# Nanobody mutations against a Rieske domain-containing protein

The target is a Rieske domain-containing protein from the FCB group.

Target sequence: MFCYAPCRHSDGVGMGRWIRVAKAYDIPAGEQATVDAEGTPIAIFNIDGVYHAISDICIHLGASLGEGWLDDHLIICPWHGWRFDVRTGASDFSDQVCIKRYEVAVKETELYVHL

Starting nanobody, numbered sequentially along the chain: QVQLVESGGGPVEAGGSLRLSCAASGRTLSSYSFAWFRQAPGKEREFLSVLGRSGGSISIADSVKGRFTMSRDPAKITVYLQMNGLKPEDTAVYYCAAKARRITSSGGNFRGKVDWGQGTQVTVSS

Backbone model:
Amino acid sequence: MFCYAPCRHSDGVGMGRWIRVAKAYDIPAGEQATVDAEGTPIAIFNIDGVYHAISDICIHLGASLGEGWLDDHLIICPWHGWRFDVRTGASDFSDQVCIKRYEVAVKETELYVHL
Amino acid sequence: QVQLVESGGGPVEAGGSLRLSCAASGRTLSSYSFAWFRQAPGKEREFLSVLGRSGGSISIADSVKGRFTMSRDPAKITVYLQMNGLKPEDTAVYYCAAKARRITSSGGNFRGKVDWGQGTQVTVSS
């Protein structure tokens, strides 16, 4: 049985940095992408013009969440169907199972993720 | 974008079989991954099975393992869900979904949009 990780906030620990990962127009509303932030794989979702970023690595077997099945706000893991709210990282089955969330900013035409 | 049309649903007796079809149309369909989902009244959409771009099944949900099989016709842009040993709890609307990876303008990054079909009703009587 896989151990789950408790929900953790990526609150920016003062030593984090903003990494440019994509053009904003490359991820239109309703679309999703996997991006690389200096070796960190991140899934980005544009929901009605608002960008959300979570770790691309599903905690259950490492499947890419950015390659999953987005249903409203829930990203469905492509391997075993686990569902996570992309806005919060929380699973829909346990308050104690979540995917790491990252802050996203748009500056001019570029998307940045805070590591 | 791909358009998906499910068919083959309907009423069936418990213990019976159905084969659902998902006809896909669009460009560059060989690069698409396809999946089947279902949604019973009052429930969230449930993942059932996924088929990779090469046509091999990657995963199937435990609730239907051994009873449902997903396949693809390599000569056609059609994906199938063979459902055997049907039970009343299999009653649901069955949806086909598809997505493709696309490389962003900077290369190395991927993007995609999930396209959902309109669904086909399966009703299993006891």

All structures and binding outcomes here are computed predictions rather than laboratory measurements.

## 1. K99R+K113S+V114R

The CDR3 mutations K99R+K113S+V114R give a poorer predicted binder than the starting design and are dropped. Beforehand, binder Lys99 hydrogen-bonds to the backbone of target Glu67, while binder Lys113 and Val114 rest against target Glu31 and Trp69, respectively. The mutant cannot be placed reliably on the target, so its contacts offer no explanation.

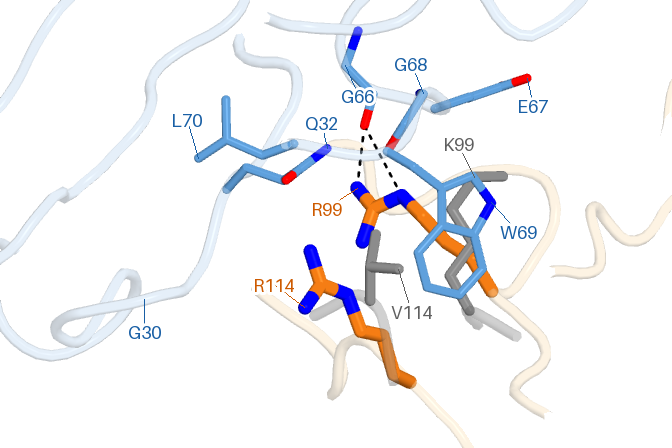
K99R and V114R near target Glu67, Trp69 and Leu70, with old side chains gray, new ones orange and target residues blue. Only one of the repeated predictions is pictured each time, with dashes for its possible hydrogen bonds; some don't hold up in repeat predictions, and the text doesn't count them.

## 2. K99R+G108Q

With K99R+G108Q, predicted binding is stronger than at the start, and both mutations are kept. Binder Arg99 stays against target Trp69 and hydrogen-bonds to the backbone of Gly68 as well as Glu67. Binder Gln108 grazes target Val21, where glycine had no lasting contact. Arginine's broad guanidinium group may suit neighbouring backbone carbonyls, but neither mutation is tested alone.

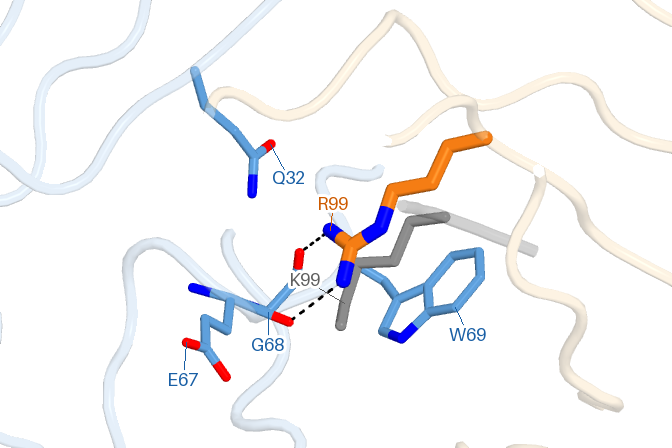
K99R beside target Glu67, Gly68 and Trp69.

## 3. N109R

Adding N109R makes a better predicted binder, which becomes the best design so far. Binder Asn109 has no persistent partner, whereas arginine lies against target Thr34, forms a backbone-to-backbone hydrogen bond with it, and makes a salt bridge to Glu67. In this setting, the long, positive side chain probably helps secure CDR3 against an acidic surface.

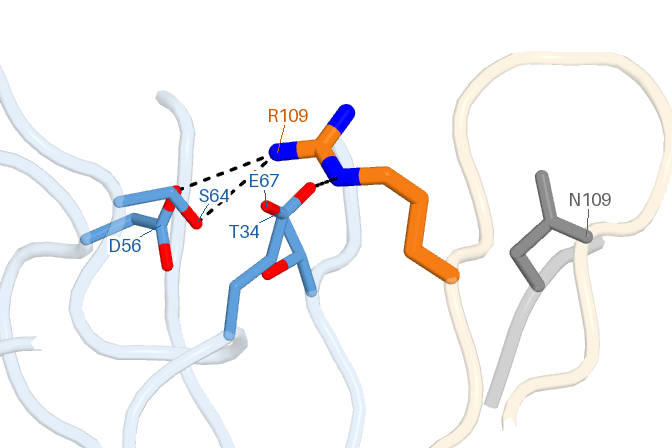
N109R with target Thr34, Asp56 and Glu67.

## 4. R102W

R102W makes predicted binding much weaker and is discarded. Binder Arg102, in CDR3, forms a salt bridge with target Glu31, which tryptophan only brushes. The bulky, neutral ring apparently gives up a charge pair without finding useful packing in return.

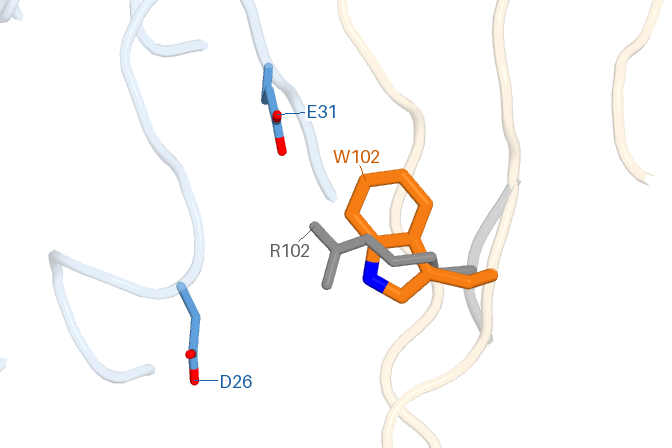
R102W near target Asp26 and Glu31.

## 5. R111F+V114A

Predicted binding is about unchanged by R111F+V114A, and the pair is not adopted. Binder Phe111 preserves the main-chain hydrogen bond to target Gln32, loses the salt bridge to Glu67 and adds contact with Gly66. Binder Ala114, like valine, touches target Trp69. Among other shifts, binder Arg101 now pairs with Glu67, while framework Arg45 loses its salt bridge to target Asp71. Gains and losses may cancel.

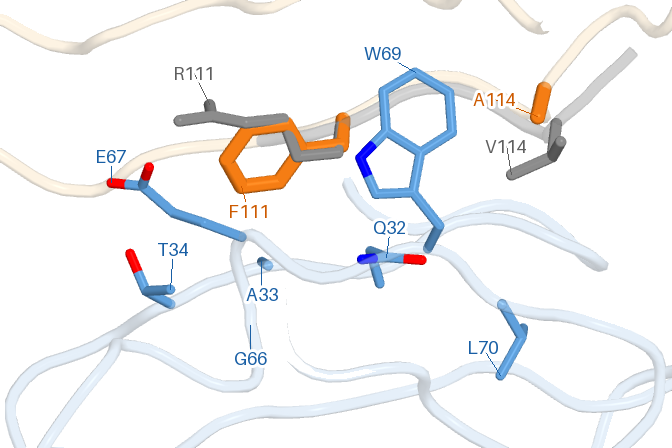
R111F and V114A with target Gln32, Gly66, Glu67 and Trp69.

## 6. I58T+A97R+V114A

The design with I58T+A97R+V114A is a much poorer predicted binder and is set aside. Binder position 58, in CDR2, has no stable target contact before or after. CDR3 positions 97 and 114 still meet target Trp69, and Arg97 adds a hydrogen bond to the target backbone at Leu70. These contacts do not explain the decline, although framework Glu44 also loses packing against target Leu74 and Arg83.

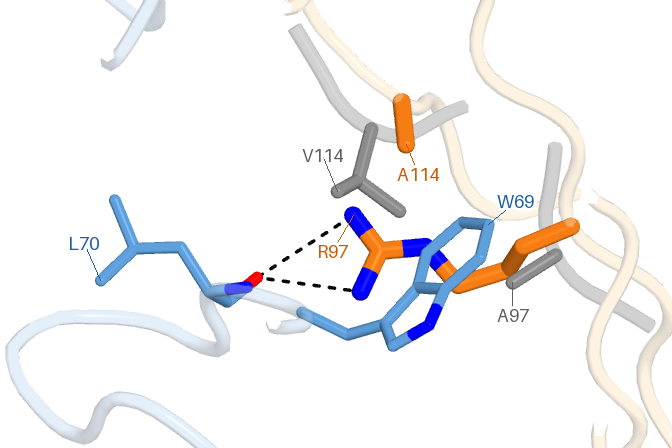
A97R and V114A beside target Trp69 and Leu70.

## 7. A97R+V114A

A97R+V114A also gives much weaker predicted binding than design 3, still the best design so far, so the decline does not require I58T. Binder Arg97 again touches target Trp69 and bonds to the Leu70 backbone. This time Ala114 loses the Trp69 contact that valine makes, and binder Arg102 loses its salt bridge to target Glu31.

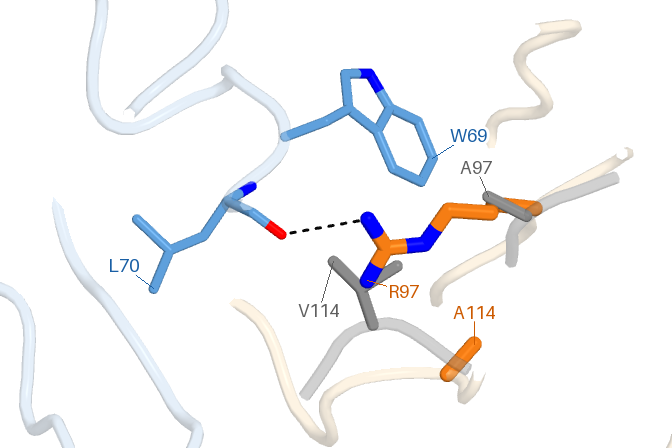
A97R and V114A with target Trp69 and Leu70.

## 8. K113S

K113S alone yields a poorer predicted binder, so lysine stays. Binder Ser113 retains lysine's contact with target Gly30 and adds a hydrogen bond to its backbone, leaving no obvious cause among the contacts. One possibility is that lysine's positive charge helps at a distance on this acidic target.

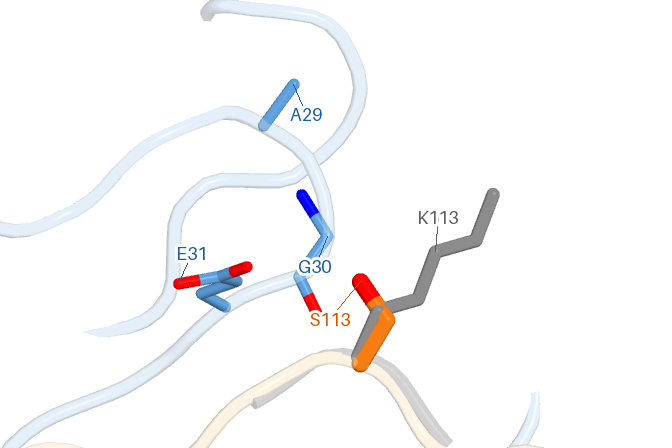
K113S next to target Ala29, Gly30 and Glu31.

## 9. A97R

With A97R by itself, predicted binding is much weaker, and alanine is retained. This mutation could therefore account for the declines in designs 6 and 7. Both side chains lie against target Trp69, so the contacts reveal little. Binder position 97 sits at the base of CDR3, where there is probably too little room for a long, charged residue.

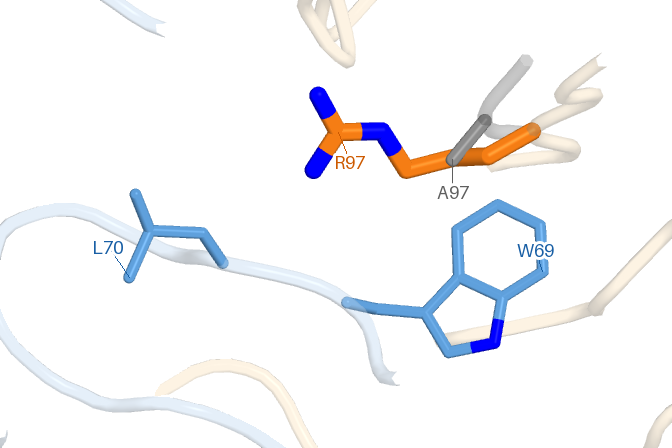
A97R beside target Trp69 and Leu70.

## 10. R99L+R109N+K113S

R99L+R109N+K113S produces a much poorer predicted binder and is rejected. Binder Leu99 touches target Glu67 and Trp69, but its hydrocarbon side chain cannot replace arginine's hydrogen bonds. Binder Asn109 lets go of target Thr34 and Glu67, and position 113 shifts from target Gly30 to Glu31. Lost hydrogen bonds and reduced positive charge are plausible causes, though each mutation's share is unknown.

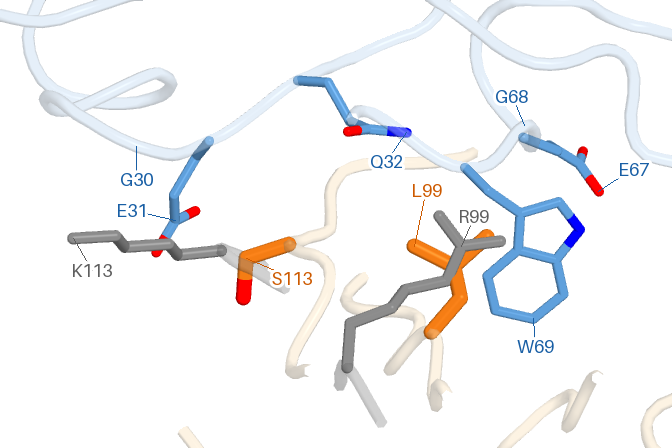
R99L and K113S with target Gly30, Glu31, Glu67 and Trp69.

## 11. I58T+R111F+V114Q

Predicted binding is stronger with I58T+R111F+V114Q, and all three mutations enter the best design so far. Binder Gln114 keeps valine's contact with target Trp69 and also reaches Leu70, hydrogen-bonding to its backbone. Binder Phe111 adds packing against target Ala33 and Gly66, while Arg101 takes over the salt bridge to target Glu67. Binder Arg102 switches from target Glu31 to Asp26, and Thr58 makes no lasting contact.

Since R111F with V114A changes little, glutamine's polar reach is an attractive explanation, but an indirect effect of I58T cannot be excluded.

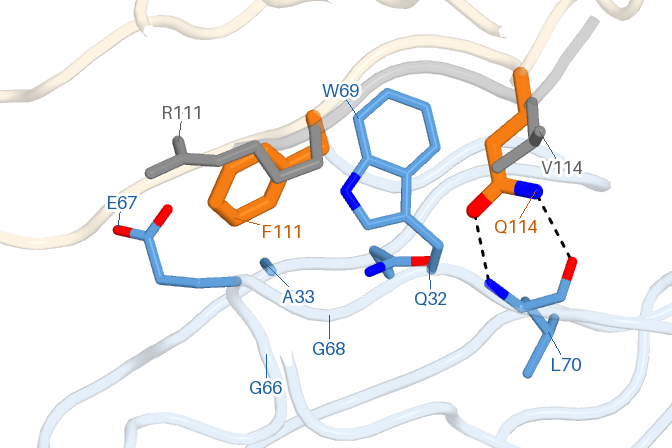
R111F and V114Q among target Ala33, Gly66, Trp69 and Leu70.

## 12. R102Y+R109N+F111R

R102Y+R109N+F111R gives a much poorer predicted binder than design 11 and is not kept. It removes the binder arginines that pair with target Asp26, Asp56 and Glu67, together with the ring lying against target Ala33 and Gly66. No dependable bound arrangement emerges, so which loss matters most is unclear.

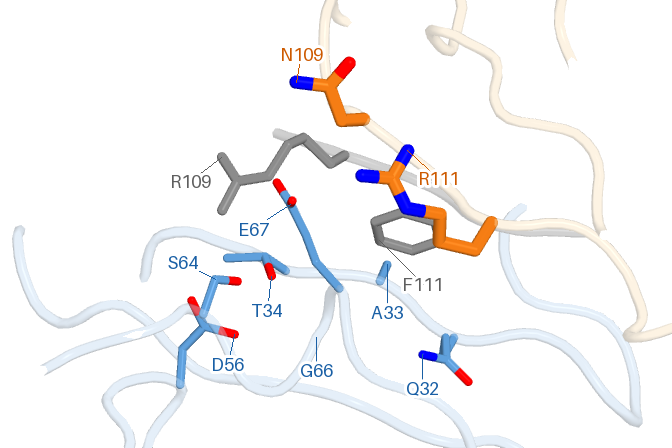
F111R and R109N near target Gln32, Thr34, Asp56 and Glu67.

## 13. A100P+Q114A

A100P+Q114A makes predicted binding weaker, and both mutations are dropped. Binder Ala114 still touches target Trp69 but loses glutamine's packing and hydrogen bond at Leu70. Binder position 100 has no consistent target partner in either form. The lost Leu70 contacts may matter, or proline may restrict the shape of CDR3.

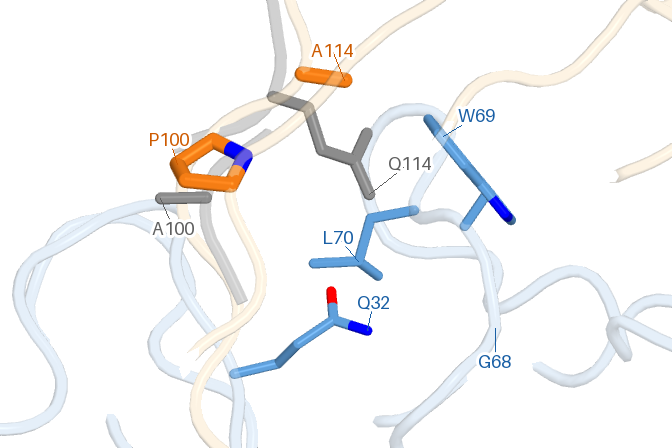
Q114A and A100P with target Gly68, Trp69 and Leu70.

## 14. Q114E

After Q114E, predicted binding is much weaker, so glutamine remains. Binder Glu114 keeps the contact with target Trp69 and the hydrogen bond to Leu70, but no longer packs against that leucine. The salt bridge from binder Arg102 to target Asp26 also disappears. Because glutamate and glutamine are nearly the same shape, the likely cause is a negative charge brought against an already acidic target.

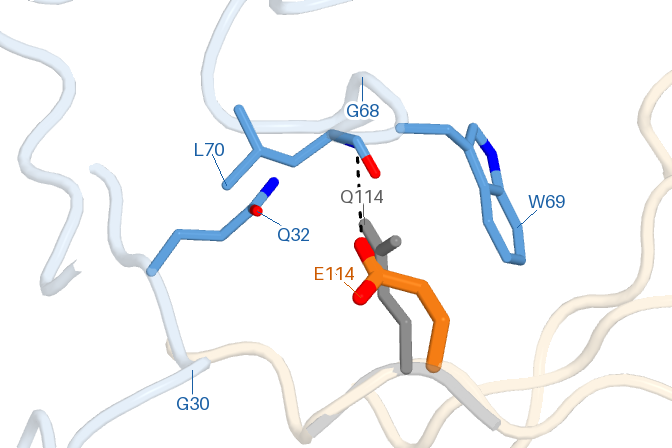
Q114E beside target Gly68, Trp69 and Leu70.

## 15. Q108N+R109N+Q114V

Q108N+R109N+Q114V leaves predicted binding about level and is not carried forward. Binder Asn109 loses the salt bridges to target Asp56 and Glu67, yet here stays hydrogen-bonded to Thr34. Binder Val114 gives up target Leu70. In possible compensation, binder Asn108 bonds to the backbone of target Val21, and framework Arg45 regains target Asp71. Arg109 and Gln114 thus appear replaceable in some combinations.

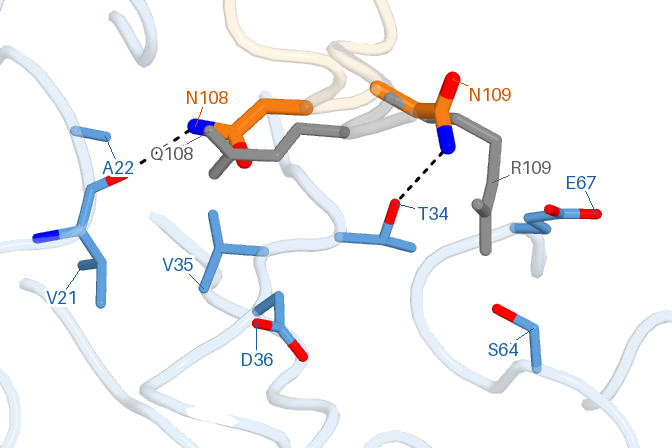
R109N and Q108N with target Val21, Thr34, Val35 and Glu67.

## 16. A35E+F110M+G112A

The design carrying A35E+F110M+G112A is a much poorer predicted binder and is discarded. Before mutation, binder Ala35 in CDR1 sits against target Trp69, and binder Phe110 covers target Ala22, Asp26, Ile27 and Ala33. Binder Gly112 skims target Gly30 and Glu31. The mutant's placement is too uncertain to interpret. Charge beside Trp69, loss of the aromatic ring or a stiffer loop could each contribute.

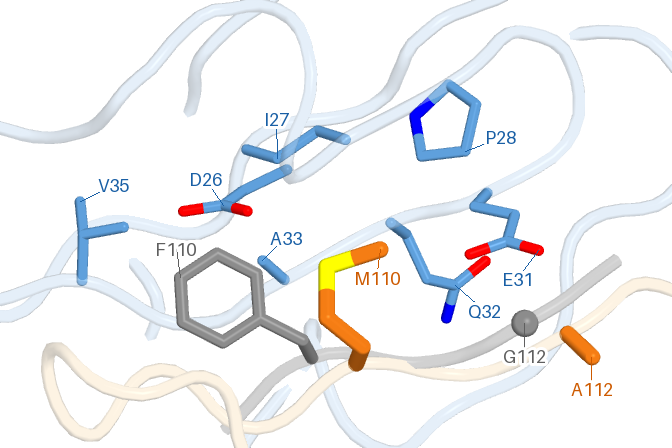
F110M and G112A near target Asp26, Ile27, Glu31 and Ala33.

## The best design and what the predictions favor

Design 11 is the best overall, carrying I58T+K99R+G108Q+N109R+R111F+V114Q. It is a much better predicted binder than the starting nanobody, although its interface is modelled with only moderate confidence.

Final sequence: QVQLVESGGGPVEAGGSLRLSCAASGRTLSSYSFAWFRQAPGKEREFLSVLGRSGGSTSIADSVKGRFTMSRDPAKITVYLQMNGLKPEDTAVYYCAARARRITSSGQRFFGKQDWGQGTQVTVSS

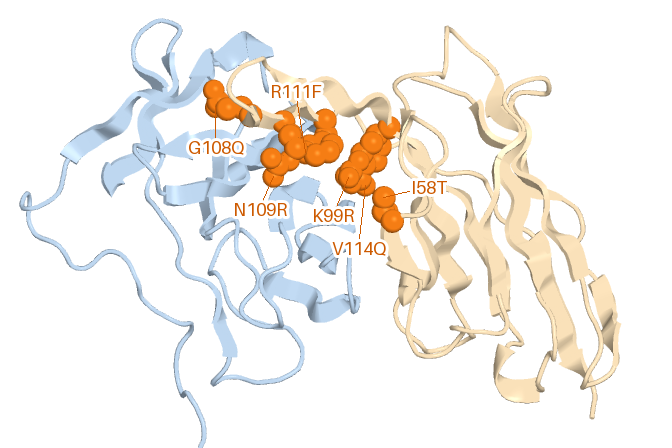
The final complex, with the target pale blue, the binder pale orange and side chains that differ from the start as orange spheres.

The predictions favor a binder that surrounds target Trp69, here with Ala35, Phe37, Ala97, Arg99 and Gln114. Small alanine is strongly preferred to arginine at 97. At 99 and 114, the favored design uses side chains that both pack against the ring and hydrogen-bond to the nearby target backbone, although valine at 114 is tolerated in some combinations.

They also favor CDR3 backbone pairing with target Gln32 and Thr34, supported by the rings of binder Phe110 and Phe111. Positive side chains suit the surrounding acids: binder Arg101, Arg102 and Arg109 together engage target Asp26, Asp56 and Glu67. Single mutations support Arg102, Arg109 and Lys113, though the value of Arg109 seems to depend on context.

The changes to avoid, according to the predictions, are arginine at 97, tryptophan at 102, serine at 113 and glutamate at 114. An added hydrogen bond does not by itself ensure stronger predicted binding, and the side chain's size and charge appear to matter as well.